Tuning an antibody Fv against an archaeal TusA family sulfurtransferase

A loop methionine, with its long, flexible, hydrophobic side chain, marks the site on this archaeal TusA family sulfurtransferase. Beside its loop lies a helical face that mixes hydrophobic and charged residues.

The target sequence: MVEVLDCKGMMCPMPIVQLAKKMRTMKVGDELELLSDDVGSREDVPSWCQRTGNQLVEAKESGGVFSYRIRKLK

The starting Fv: VH: EVQLVESGAEVVKPGASVKMSCKASGYDLEYYYTHWIKQTPGQGLEWIGAILPLLDRISYTQKFKVKATLTSDKSSSTAYMQLSSLTSEDSAVYFCARLALSKHDPESYWGQGTSVTVSS VL: DIVMTQSPASLTVSLGQRATISCRASKSLLKKGKNFLHWYQQRPGQPPKLLIYLASNLASGVPARFNGSGSGTDFTLNIHPVEEEDAATYYCQHALEMPYTFGSGTKLEIK

In silico complex, binder last:
């Protein structure tokens, strides 16, 4: 089950703060979808995933909204 | 009760380095930029740089890229700034701050300032 | 870097009158319908205190006699009526993209 974390309207670093907080409550193997309309997320989300050892499964953009599917690996 | 407490005043000789600290309480330092600002009489406020521990991200104004080094220590909830190769032009008050971002994070918090005097 | 041009450098205003301080940015600060411009007050011996965030929003505990306005590149801080405690230096700062540069400051004196 993929839970949606809606961070539209938030600016750097708030989407990543919310992502980090939510990931602490998730189990290894779980996925979530992060939504952001902040251009900074295009750099921040991949960086966070790389730094924490979690997987960025998919990144999409449509109509100024960025969607990231992230799988907890650690 | 967010609070930023900076280290004490420094009197140093030209050519030396100084490392000042900014202890954050009331929030998790990891999730916020800590900004550093220089204030001299007649030149007002100059933004030096900022550090975001969450993403290991550091940004500097070009003028300060060689002069200043920003670090942080999560375990002590403390941000640091080191100034190198000091000259009289580095004599100033240095503030650390957490700055307002948006309507969701509208607050600004400043340390009391660290006075650095470079005397020959 | 975005250059912030602030004027006047100083002004003297009679108690109860209006003080008007201008700030101009070398680049539009408007992004997604918001103006990334902040105003600070600094009294001698103190750190700056946030007065206005995002051009027009009063910071917590700031009296309504402070008013921020403007959009894009041109911004104004108005203080009306001016009180004795308003004697201070005022700075604008943009927060659009780093480096977050400041205006040169405006010293307000009350006569």

All structures and binding changes here are computed predictions, not observations. Numbering runs sequentially along each chain rather than by an antibody scheme, and binder residues are labelled heavy-chain or light-chain.

At the start, CDR-L1 meets that methionine, target Met11, while CDR-H2 covers target Pro13, Ile16, Val17 and Trp48, with flanking salt bridges to Asp44 and Arg51.

The first mutant combines light-chain Lys34Gln and Phe36Leu, and predicted binding is greatly improved. In CDR-L1, leucine keeps the ring's contact with target Met11, and glutamine grazes Gly9 and Met11 where lysine had no stable partner. Light-chain Lys32 also reaches Met11, and heavy-chain His104 meets target Met10. Smaller side chains may let the target loop settle closer, though neither edit can be credited alone. Both carry forward.

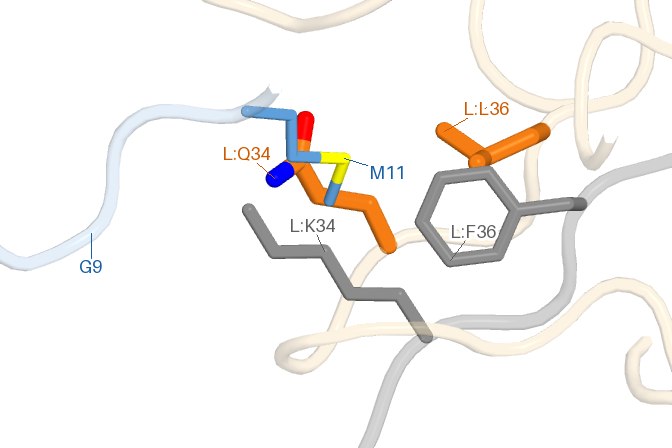
Light-chain Phe36Leu and Lys34Gln beside target Gly9 and Met11, with old side chains gray, new ones orange and target residues blue. These views use one predicted model apiece and draw its polar contacts as dashes; a bond that most other predictions lack is treated as absent in the text.

Heavy-chain Asp56Ser with light-chain Lys31Tyr is predicted to weaken binding relative to the best design so far. Serine reduces the CDR-H2 salt bridge with target Arg51 to a hydrogen bond. Tyrosine stays on target Met11 and adds hydrogen bonds to Asp38 and the Val39 backbone, but light-chain Lys32 loses its Met11 contact and Asp37 salt bridge. The new bonds apparently don't repay those losses.

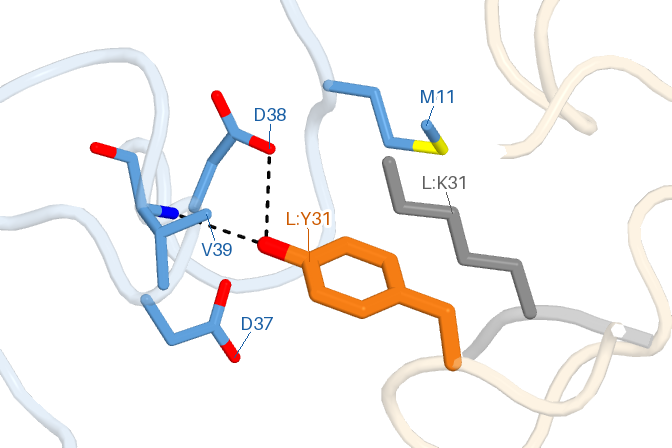
Light-chain Lys31Tyr with target Met11, Asp37, Asp38 and Val39.

With heavy-chain Arg57Ser and light-chain Leu36Phe, the modelled interface is far worse than that of the best design so far. The edits remove the arginine paired with target Asp44 and restore the ring beside Met11. No reliable bound structure emerges, so contacts cannot apportion the blame.

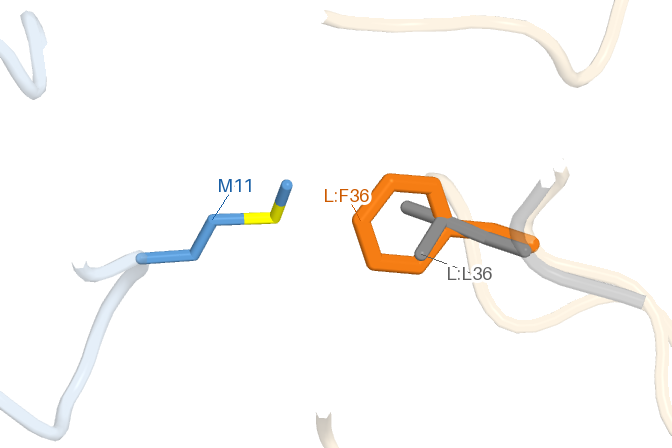
Light-chain Leu36Phe near target Met11, overlaid on the earlier design's pose.

Heavy-chain Leu55Ala with light-chain Leu36Ile brings a large predicted affinity loss. The heavy-chain leucine lay against target Ile16, Asp44 and Trp48, which alanine is probably too short to span, while isoleucine changes the shape offered to Met11. This mutant's placement is also uncertain, so either edit could be responsible.

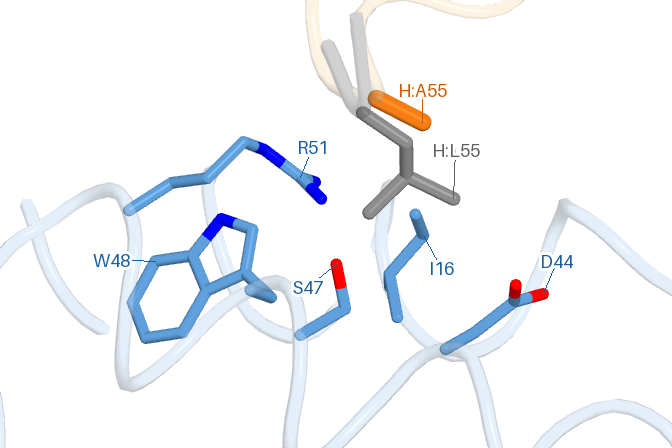
Heavy-chain Leu55Ala with target Ile16, Asp44 and Trp48.

Heavy-chain Ser102Arg is computed to reduce affinity. This CDR-H3 serine only brushes target Met11, whereas arginine rests against it. The contacts don't explain the loss, and serine stays.

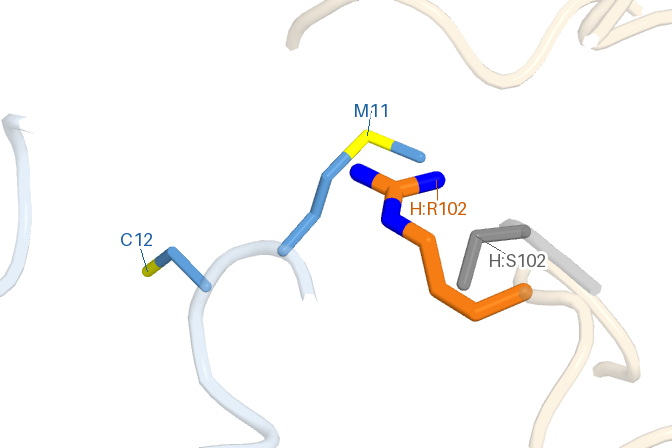
Heavy-chain Ser102Arg beside target Met11 and Cys12.

Under heavy-chain Leu55Pro and Arg57Tyr, predicted binding is severely impaired. The new contacts cannot be placed with confidence. Plausibly, proline constrains CDR-H2 and gives up leucine's reach to target Ile16 and Trp48, while tyrosine lacks the charge that paired with Asp44.

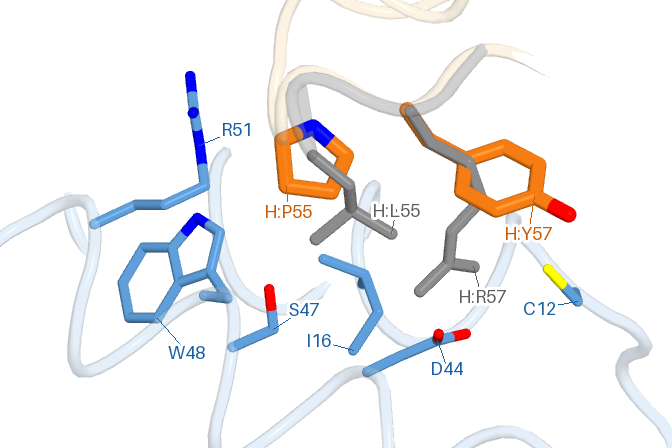
Heavy-chain Leu55Pro and Arg57Tyr overlaid on the earlier design's pose, near target Ile16, Asp44 and Trp48.

Heavy-chain Leu54Tyr sharply weakens modelled binding. Tyrosine keeps target Ile16, Trp48 and the backbone hydrogen bond to Arg51, but loses Val17. Heavy-chain Tyr31 also trades target Val17, Lys21 and Arg24 for Ile16, suggesting that the larger ring fits poorly and disturbs neighbouring CDR-H1.

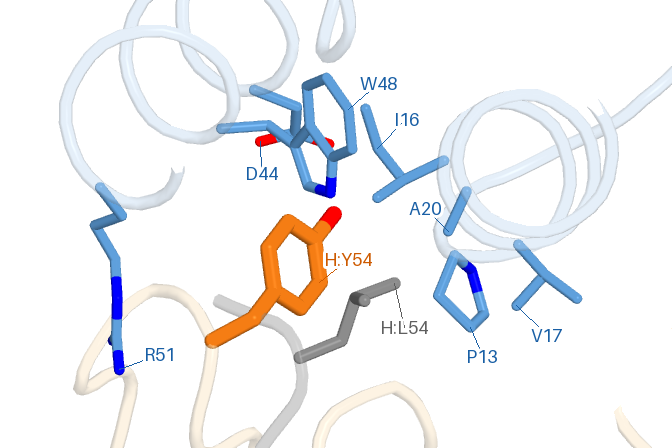
Heavy-chain Leu54Tyr among target Ile16, Val17, Trp48 and Arg51.

For heavy-chain Leu55Val with Arg57Ser, the interface is expected to be worse than that of the best design so far. Valine holds target Ile16 and Asp44 and gains a backbone hydrogen bond to Ser47, but no longer reaches Trp48. Serine forfeits the Asp44 salt bridge and finds no lasting replacement. Either loss could matter.

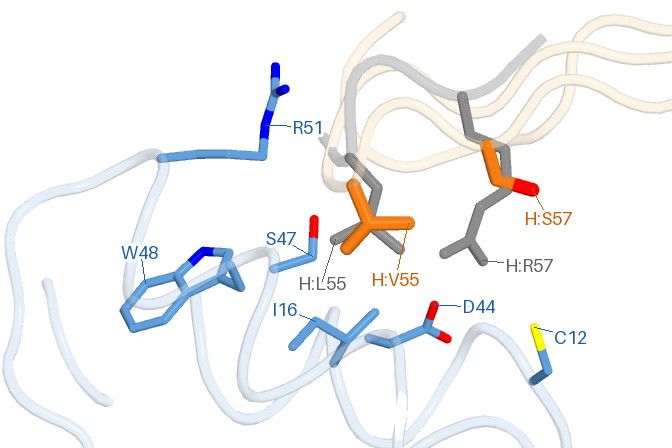
Heavy-chain Leu55Val and Arg57Ser with target Ile16, Asp44, Ser47 and Trp48.

Heavy-chain Leu101Lys brings a predicted affinity gain and carries forward. The CDR-H3 leucine had no consistent contact, while lysine lies against target Met11, probably using the hydrocarbon stretch of its longer side chain. Heavy-chain Ser102 now settles on Met11 too, and heavy-chain Arg57 adds a salt bridge to target Glu43.

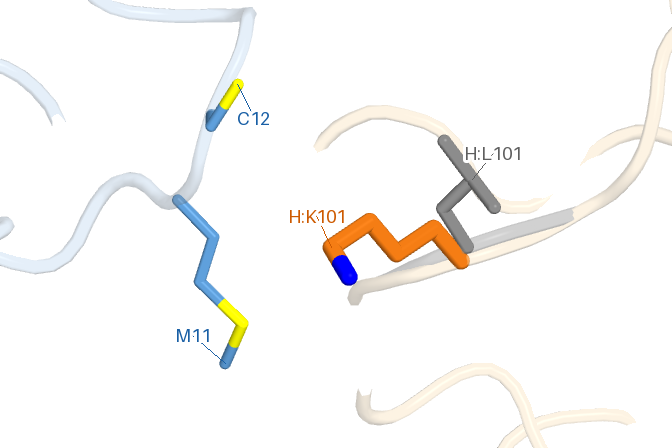
Heavy-chain Leu101Lys beside target Met11 and Cys12.

Heavy-chain Pro53Ala is computed to be roughly neutral for affinity. Both residues only skim target Arg51, whose salt bridge passes from heavy-chain Asp56 to heavy-chain Glu30. That looks like an even exchange, and proline stays in CDR-H2.

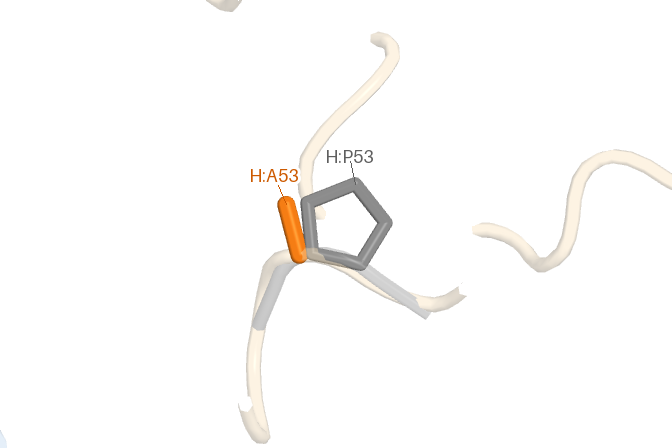
Heavy-chain Pro53Ala, with no target residue near enough to draw.

With heavy-chain Leu52Phe, predicted binding is improved. Leucine touched only target Pro13, while phenylalanine spans Pro13, Ile16 and Val17. Nearby, heavy-chain Leu54 gains target Ala20 and heavy-chain Leu55 gains target Ser47. The broad ring seems to fill spare room between CDR-H2 and the hydrophobic patch, and it carries forward.

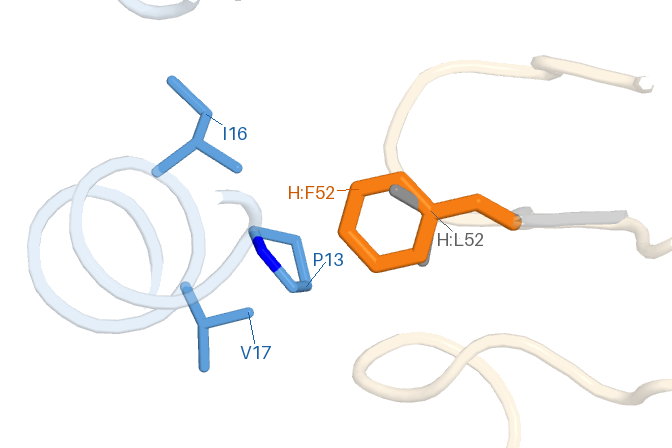
Heavy-chain Leu52Phe with target Pro13, Ile16 and Val17.

Heavy-chain Tyr31Phe leaves modelled binding about as it is. The ring stays on target Val17 and Lys21 and, lacking a hydroxyl, leans on Arg24 instead of hydrogen bonding to it. A new salt bridge from heavy-chain Asp28 to Arg24 may compensate. Tyrosine is retained.

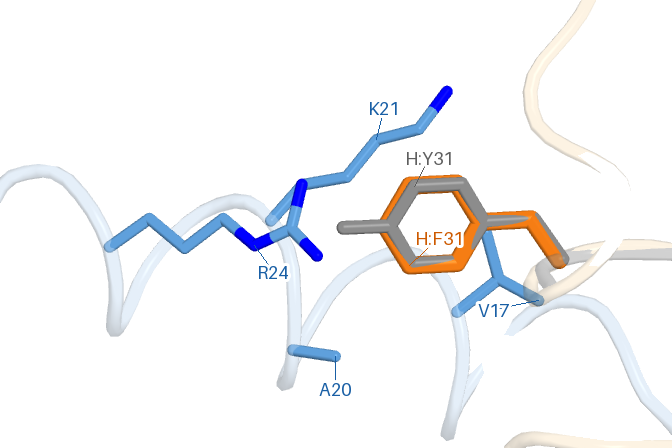
Heavy-chain Tyr31Phe with target Val17, Ala20, Lys21 and Arg24.

For light-chain Gln34Asn, the predicted interface is worse than that of the best design so far. Both amides contact target Met11, but with the shorter one, light-chain Lys31 and Lys32 lose Met11, and the latter also loses target Gly9. Glutamine's extra methylene may help seat CDR-L1 as a whole.

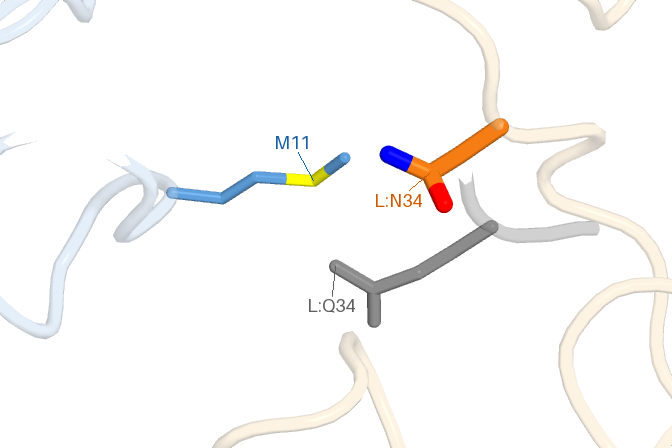
Light-chain Gln34Asn beside target Met11.

Light-chain Leu36Tyr brings a large computed affinity loss. Tyrosine still meets target Met11, but heavy-chain Leu55 leaves target Ser47, heavy-chain Asp105 leaves target Met14, and light-chain Lys32 leaves target Gly9. Such scattered losses suggest that the ring shifts the whole Fv, which fits the poorer showing of designs with phenylalanine here.

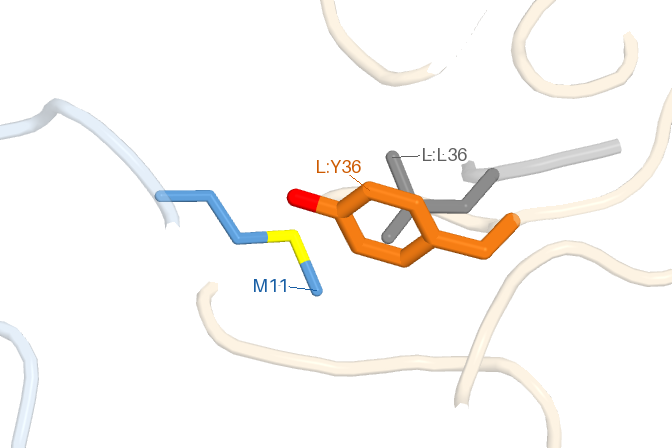
Light-chain Leu36Tyr beside target Met11.

Heavy-chain Leu54Gly with Leu55Trp is predicted to reduce affinity greatly. Glycine gives up target Ile16, Val17 and Ala20 and scarcely reaches Trp48. Tryptophan keeps its predecessor's partners, adding target Arg51 and a hydrogen bond to Ser47, yet heavy-chain Phe52 comes off target Pro13 and Ile16. Bulk at one position apparently cannot replace a side chain missing next door, though the two effects aren't separated.

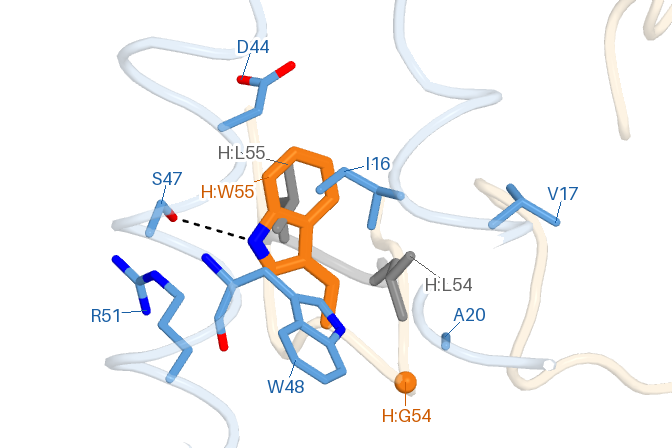
Heavy-chain Leu54Gly and Leu55Trp with target Ile16, Val17, Ala20, Ser47, Trp48 and Arg51.

The best design overall carries light-chain Lys34Gln and Phe36Leu with heavy-chain Leu101Lys and Leu52Phe, and is predicted to bind far better than the starting Fv.

Its sequence: VH: EVQLVESGAEVVKPGASVKMSCKASGYDLEYYYTHWIKQTPGQGLEWIGAIFPLLDRISYTQKFKVKATLTSDKSSSTAYMQLSSLTSEDSAVYFCARLAKSKHDPESYWGQGTSVTVSS VL: DIVMTQSPASLTVSLGQRATISCRASKSLLKKGQNLLHWYQQRPGQPPKLLIYLASNLASGVPARFNGSGSGTDFTLNIHPVEEEDAATYYCQHALEMPYTFGSGTKLEIK

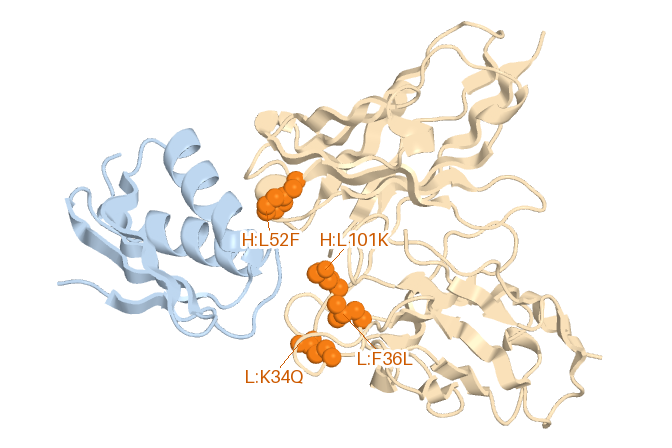
The whole final complex, with the target pale blue, the binder pale orange and side chains that differ from the start as orange spheres.

On the helical face, the predictions favor a closely fitted hydrophobic CDR-H2: heavy-chain Phe52 over target Pro13, Ile16 and Val17, with heavy-chain Leu54 and Leu55 reaching Ile16 and Trp48. At the rim, heavy-chain position 31 accepts tyrosine or phenylalanine, and heavy-chain Arg57 supplies positive charge to target Glu43 and Asp44. The evidence for heavy-chain positions 55 and 57 comes only from paired edits.

Around target Met11, they favor flexible side chains with enough reach, heavy-chain Lys101 and light-chain Gln34, alongside light-chain Leu36, with light-chain Lys32 paired to target Asp37. They argue against an aromatic ring at light-chain position 36, arginine at heavy-chain position 102, resizing heavy-chain Leu54 or Leu55, and giving up salt bridges without a replacement.